The target was a DUF2007 domain-containing protein from Thermonema.

Target sequence: MQWQTVYQTPYPHRAGIVQQILLERGIQSVILDKKDSMYGLWGELEVQVHPMDVIRALKIVRYEISFEQSDEESL

Starting antibody Fv, with heavy (HC) and light (LC) chains each numbered sequentially: VH: QVQLVQSGAEVRKPGASVKVSCKASGDFLLFHTFSWVRQAPGQGLEWMGSIAAVQEMTAYAQKFQGRVTITADESTSTAYMELSSLRSEDTAIYYCARGLQFGTYPESWGKGTLVTVSS VL: DIQMTQSPSTLSASIGDRVTITCRASEGFSSTVAWYQQKPGKAPKLLIYKTSTLQSGAPSRFSGSGSGTDFTLTISSLQPDDFATYYCQQAGKGSLTFGGGTKLEIK

Modelled complex:
């Protein structure tokens, strides 16, 4: 069964933070860089989890992780 | 099948703001990207911006940066687009459209909201 | 932002004709586009996504192809219901871009 994306970003540090927080909650993830295959609206880095963890991971991303948009865009 | 219900037609004067709503029935905003696309009379489709609610991220077309704000309210399953400093050229039908969160193709479209800007 | 150039802007054709509409992207990052049909007074309707995948419920006479910067929508045998305006669309560099549209008219 293929692992599924729960977060997408152009920023490597955001992908890393998401992966670390998921790990702290007992969820393994991988970060894929799709710069050579598909270019999406939200960036080429994907954080993927096992299908059994998708709902939990999506809730963690939605409710426990927040980034300041203006801070990141000014860099 | 999901329905996207948009708020009613609006008339505004130049310099004002307008806020259009788009309510998704029967679904969570959690898994979807909402996009706002407008169409001036006799013209083509023009993307204004999108929101991915799970990631709390927005993207705006460069043309509208600074004038458009796109938000979402998960508790009411409603996305919003607010356009400020209105001009007559902003007279258009404003569509909301929904795709899968990580898909790049708006799939379901609302019926549109006519916004008329006149002196 | 990616620019999408769609041609022709207007196409006149007869029922039964094979019709081809083209779309060219200014940059070749992605090999995927979507195609939409829009009738007067109605919202756009998705026909094809990922360049060549037919949307559920769309007639099989519609097909899409292309790669790099050049993409096509083909209608194999034009039907009366197909007279409409067609738009291509691509996503890239944090934006969505629509082509200018092709109005397909009865000859």
């Amino acid at each position: 069964m293929q692992w599924q994306t729960v977060y997408q970003t152009p920023y490597p540090h955001r992908a890393g933070i998401v992966q670390q927080i998921l790990l702290e909650r007992g969820i393994q993830s991988v970060i894929l860089d799709k710069k050579d295959s598909m270019y999406g609206l939200w960036g080429e880095l994907e954080v993927q989890v096992h299908p059994m963890d998708v709902i939990r991971a999506l809730k963690i991303v939605r409710y426990e992780i927040s980034f300041e948009q203006s801070d990141e865009e000014s860099l | 099948q999901v329905q996207l219900v948009q708020s009613g037609a609006e008339v505004r004067k130049p310099g004002a703001s307008v806020k259009v709503s788009c309510k998704a029935s029967g679904d969570f905003l959690l898994f979807h990207t909402f996009s706002w696309v407008r169409q001036a009379p006799g013209q083509g489709l023009e993307w204004m911006g999108s929101i991915a609610a799970v990631q709390e991220m927005t993207a705006y077309a460069q043309k509208f940066q600074g004038r458009v704000t796109i938000t979402a309210d998960e508790s009411t399953s409603t996305a919003y687009m607010e356009l400020s400093s209105l001009r007559s050229e902003d007279t258009a039908i404003y569509y909301c459209a929904r795709g899968l969160q990580f898909g790049t193709y708006p799939e379901s479209w609302g019926k549109g909201t006519l916004v008329t800007v006149s002196s | 932002d990616i620019q999408m150039t769609q041609s022709p802007s207007t196409l006149s054709a007869s029922i039964g004709d094979r019709v081809t509409i083209t779309c060219r992207a200014s940059e070749g990052f992605s090999s995927t586009v979507a195609w939409y049909q829009q009738k007067p007074g109605k919202a756009p309707k998705l026909l094809i996504y990922k360049t060549s995948t037919l949307q559920s419920g769309a007639p099989s006479r519609f097909s899409g192809s292309g790669s790099g910067t050049d993409f096509t929508l083909t209608i194999s045998s034009l039907q009366p219901d197909d007279f409409a305006t067609y738009y291509c669309q691509q996503a890239g560099k944090g934006s969505l871009t629509f082509g200018g549209g092709t109005k397909l008219e009865i000859k």

All structures and mutation effects came from computation, and none was measured experimentally.

The first variant combined HC Ile51 to Leu with HC Phe102 to His, and predicted affinity decreased. HC Ile51 had only grazed target Trp42, whereas HC Phe102 had lain against the target strand from Thr5 to Gln8. A smaller, more polar ring may have suited that strand poorly, but the variant could not be placed reliably.

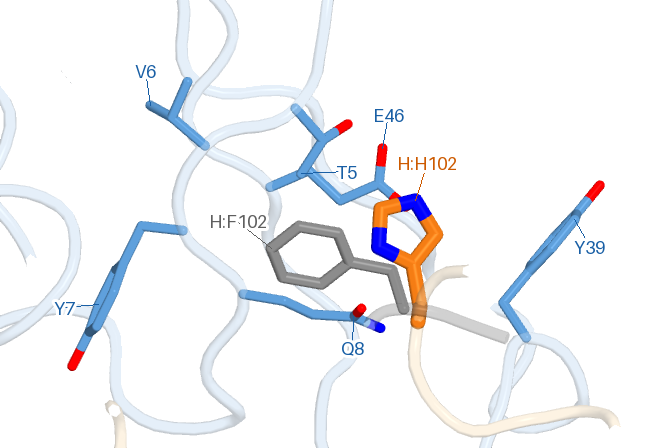
HC Phe102 to His beside target Thr5 to Gln8, with the old side chain gray, the new one orange and target residues blue. Dashes in these pictures mark polar contacts in a single prediction; the discussion ignores those that don't recur across predictions.

HC Ser50 to Gln with HC Thr58 to Leu was expected to give a weaker binder. HC Ser50 had rested against target Trp42, and the HC Thr58 backbone had hydrogen-bonded to target Gln69. No dependable pose emerged, so crowding of the tryptophan by glutamine remained only a possibility.

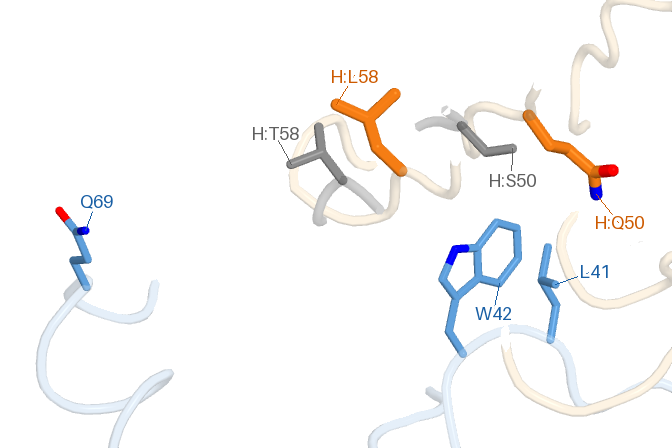
HC Ser50 to Gln and HC Thr58 to Leu near target Leu41, Trp42 and Gln69.

HC Met57 to Lys with HC Thr58 to Ser left predicted affinity about the same. Lysine preserved the packing against target Trp42, plausibly through its long hydrocarbon stem. The backbone hydrogen bond to target Gln69 disappeared without an evident net cost.

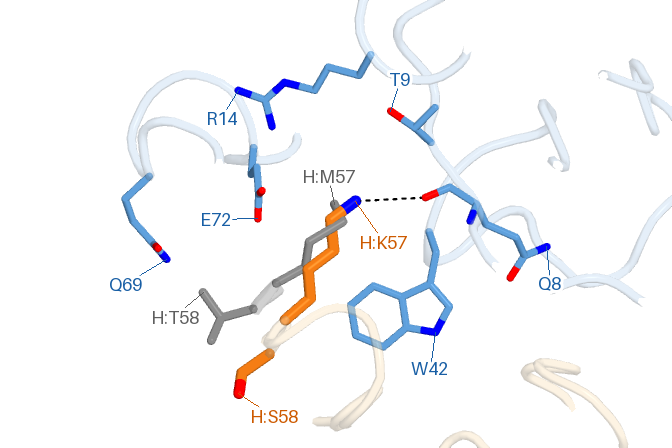
HC Met57 to Lys and HC Thr58 to Ser near target Trp42 and Gln69.

With HC Leu30 to Gln and HC Glu56 to His, predicted affinity decreased. Both original residues had engaged target Arg62, leucine by packing and glutamate through a salt bridge. Disturbing both may have been costly, although the new complex was too uncertain to interpret.

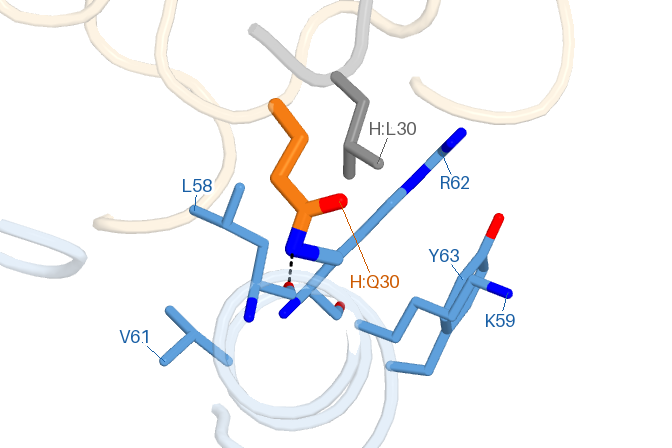
HC Leu30 to Gln near target Leu58, Arg62 and Tyr63.

LC Lys93 to Arg made no appreciable difference to predicted affinity. Lysine had brushed target Tyr39, and arginine brushed target Gly40, consistent with a charge-preserving exchange at the edge of the interface.

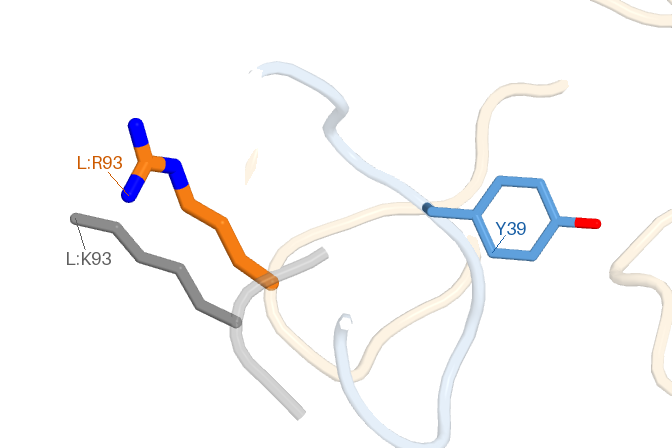
LC Lys93 to Arg beside target Tyr39.

The variant carrying HC Phe102 to Tyr and LC Ser95 to Tyr was expected to be a weaker binder. One mutation added a hydroxyl to the ring lying on the target strand, and the other enlarged a residue that had scarcely reached target Leu41. Either might have fitted badly, and no trustworthy pose was available to distinguish them.

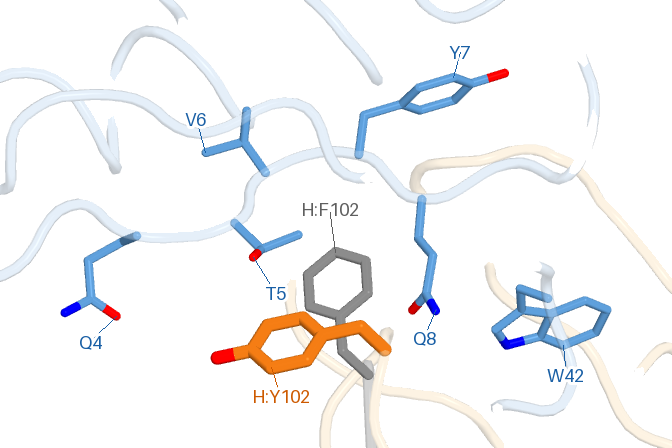
HC Phe102 to Tyr near target Gln4 to Gln8 and Trp42.

HC Ser50 to Tyr with LC Ser95 to Val decreased predicted affinity. The serines had sat by target Trp42 and Leu41, respectively, and the new contacts could not be established. Both larger replacements at HC position 50 had now accompanied a loss, suggesting limited room, though neither was tested alone.

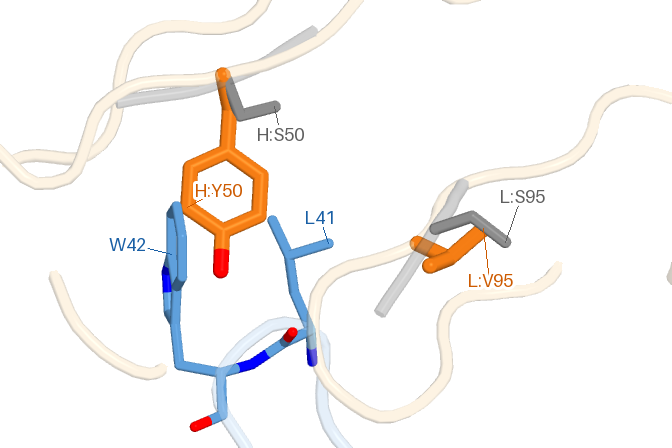
HC Ser50 to Tyr and LC Ser95 to Val, overlaid on the earlier pose, near target Leu41 and Trp42.

After HC Phe31 to Ala and HC Thr58 to Val, predicted affinity was essentially unchanged. Alanine still met Leu58 on the target helix but no longer reached target Ile55. The bond to target Gln69 was lost, while LC Ala91 gained packing against target Gly40. The large ring appeared dispensable, and the starting design remained the template.

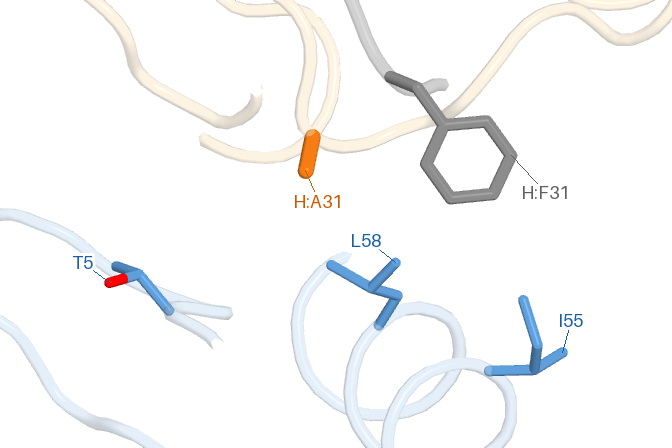
HC Phe31 to Ala near target Thr5, Ile55 and Leu58.

HC Glu56 to Asp with HC Gln101 to Ala increased predicted affinity, and this variant became the template. The shorter aspartate gave up the salt bridge to target Arg62, while alanine packed against target Leu58, which glutamine had only skimmed. HC Phe102 gained contact with target Trp42, and LC Ser31 with target Met38, although HC Thr33 lost its hydrogen bond to that tryptophan. Closer nonpolar packing may have outweighed the polar losses, but neither mutation could be credited separately.

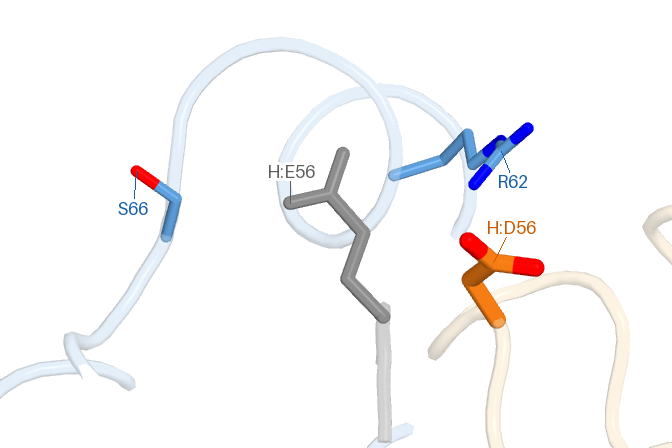
HC Glu56 to Asp near target Arg62 and Ser66.

HC Leu30 to Phe with HC Ala53 to Pro was expected to give a weaker binder than the new template. Leucine had packed against target Arg62 and Tyr63, whereas phenylalanine hardly touched the arginine. The proline backbone gained a hydrogen bond to target Arg62, but HC Phe102 lost its packing on target Trp42. The rigid phenyl ring may have fitted the helix less well than leucine.

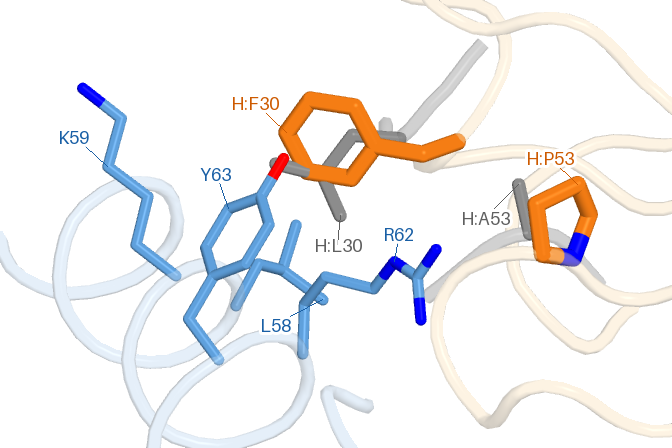
HC Leu30 to Phe and HC Ala53 to Pro near target Leu58, Lys59, Arg62 and Tyr63.

With HC Ala52 to Gln alone, predicted affinity increased, and the mutation joined the template. Both residues packed against target Trp42, but glutamine probably offered the broad indole ring more surface. The HC Ala101 backbone gained a hydrogen bond to that tryptophan, HC Thr104 reached target Tyr39, and HC Phe102 exchanged target Trp42 for Leu58. Part of the benefit may therefore have come from neighbors settling differently.

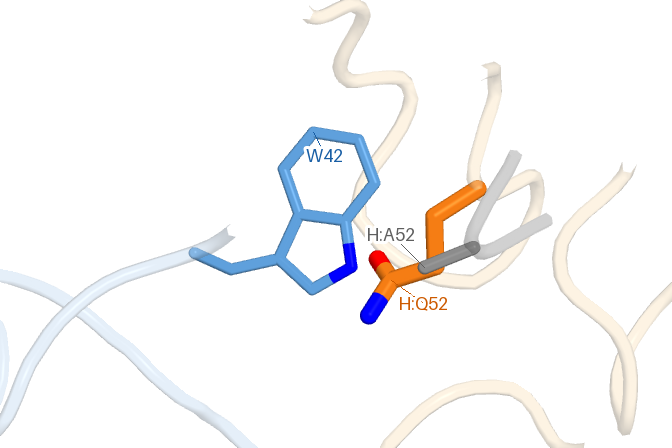
HC Ala52 to Gln beside target Trp42.

LC Ala91 to Tyr with LC Ser95 to Trp decreased predicted affinity. Despite their size, both rings made only glancing contact with the target loop from Tyr39 to Leu41. The recently gained contacts of HC Ala101 and HC Thr104 vanished, suggesting that the added bulk disturbed how this loop met the heavy chain.

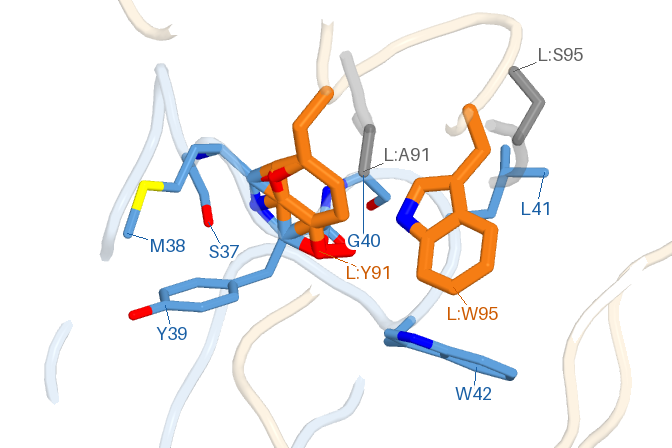
LC Ala91 to Tyr and LC Ser95 to Trp near target Ser37 to Trp42.

Combining HC Leu30 to Met with HC Phe102 to Asn was expected to produce a weaker binder. Methionine lost the packing against target Arg62, and asparagine kept only a faint touch on target Gln8, where phenylalanine had covered Thr5 to Gln8 and Leu58. The pose shifted, bringing HC Phe31 onto the vacated strand, which hinted that this surface favored an aromatic partner.

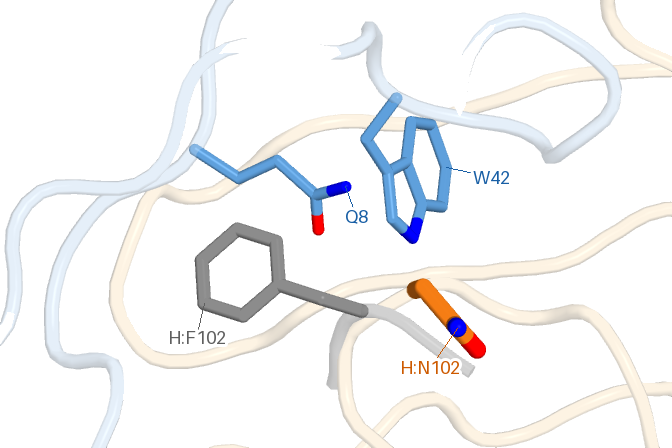
HC Phe102 to Asn near target Gln8 and Trp42, with the old binder overlaid on the new pose.

HC Ala53 to Pro with LC Gly92 to Ser increased predicted affinity, and both entered the template. Serine packed against target Tyr39, where glycine had only grazed the loop. Proline lost a backbone hydrogen bond to target Arg62 that alanine had by then acquired. The new light-chain contact offered the likelier explanation, though proline might also have helped by stiffening its own loop.

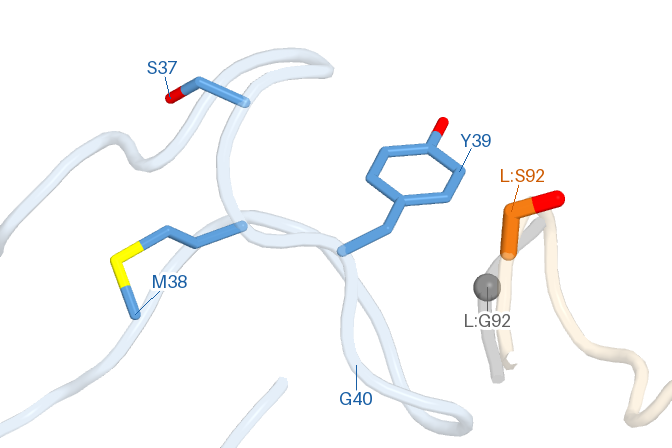
LC Gly92 to Ser near target Ser37 to Gly40.

LC Phe29 to Ile with LC Thr32 to Asn left predicted affinity about level, so the template was retained. Isoleucine lost a marginal contact with target Asp36, and asparagine just reached target Tyr39. LC Ala91 and LC Gly94 gained backbone hydrogen bonds to target Gly40, and the contacts did not explain why no benefit followed.

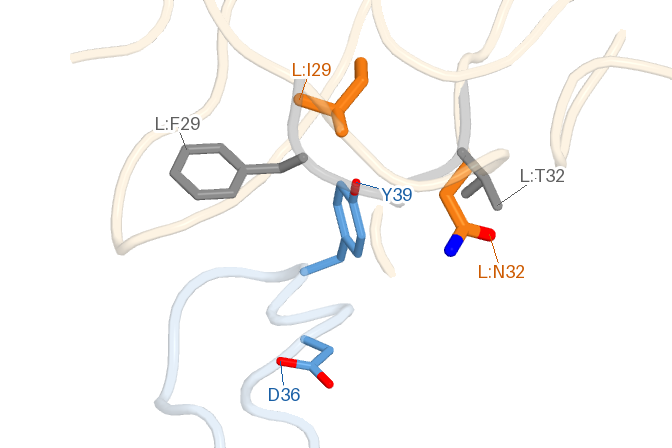
LC Phe29 to Ile and LC Thr32 to Asn near target Asp36 and Tyr39.

The variant with HC Thr33 to Ser and LC Thr32 to Asn was expected to bind about as well as the template and was not adopted. Serine lost threonine's hydrogen bond to target Trp42, which had re-formed in the template, while asparagine merely brushed target Met38. That bond seemed not to be essential.

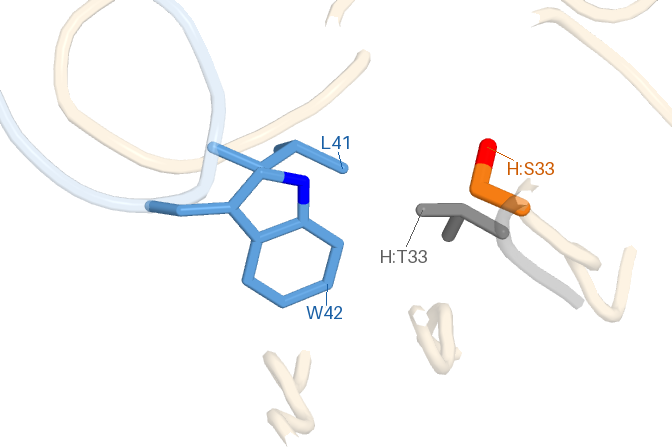
HC Thr33 to Ser near target Leu41 and Trp42.

The best design carried HC Ala52 to Gln, HC Ala53 to Pro, HC Glu56 to Asp, HC Gln101 to Ala and LC Gly92 to Ser. Its interface was modelled with confidence, and it was expected to be a far stronger binder than the starting antibody.

Final sequence: VH: QVQLVQSGAEVRKPGASVKVSCKASGDFLLFHTFSWVRQAPGQGLEWMGSIQPVQDMTAYAQKFQGRVTITADESTSTAYMELSSLRSEDTAIYYCARGLAFGTYPESWGKGTLVTVSS VL: DIQMTQSPSTLSASIGDRVTITCRASEGFSSTVAWYQQKPGKAPKLLIYKTSTLQSGAPSRFSGSGSGTDFTLTISSLQPDDFATYYCQQASKGSLTFGGGTKLEIK

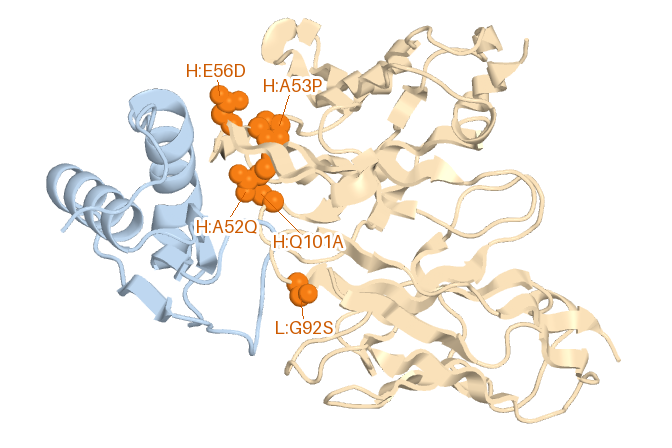
The final complex, with the target pale blue, the binder pale orange and the mutated side chains as orange spheres.

Overall, the predictions favored close packing on three target surfaces. The strand from Thr5 to Gln8 was best served by the nonpolar ring of HC Phe102, supported by a hydrogen bond from HC Gln55 to the target backbone. On the target helix, Leu58 met hydrophobic HC Leu30, HC Phe31 and HC Val54, while acidic HC Glu74 engaged target Arg62 and Tyr63. In the target loop, Trp42 was enclosed by small HC Ser50 and HC Ala59, longer HC Gln52 and HC Met57, and the backbone of HC Ala101. Beside it, LC Leu96 covered target Leu41 and compact LC Ser92 met target Tyr39.

The predictions disfavored more polar replacements for HC Phe102, substitution of HC Leu30, and added bulk at HC position 50 or LC positions 91 and 95, although all these warnings came from paired mutations. Individual hydrogen bonds and the HC Glu56 salt bridge appeared more expendable than a snug fit on the target strand and around its Trp42.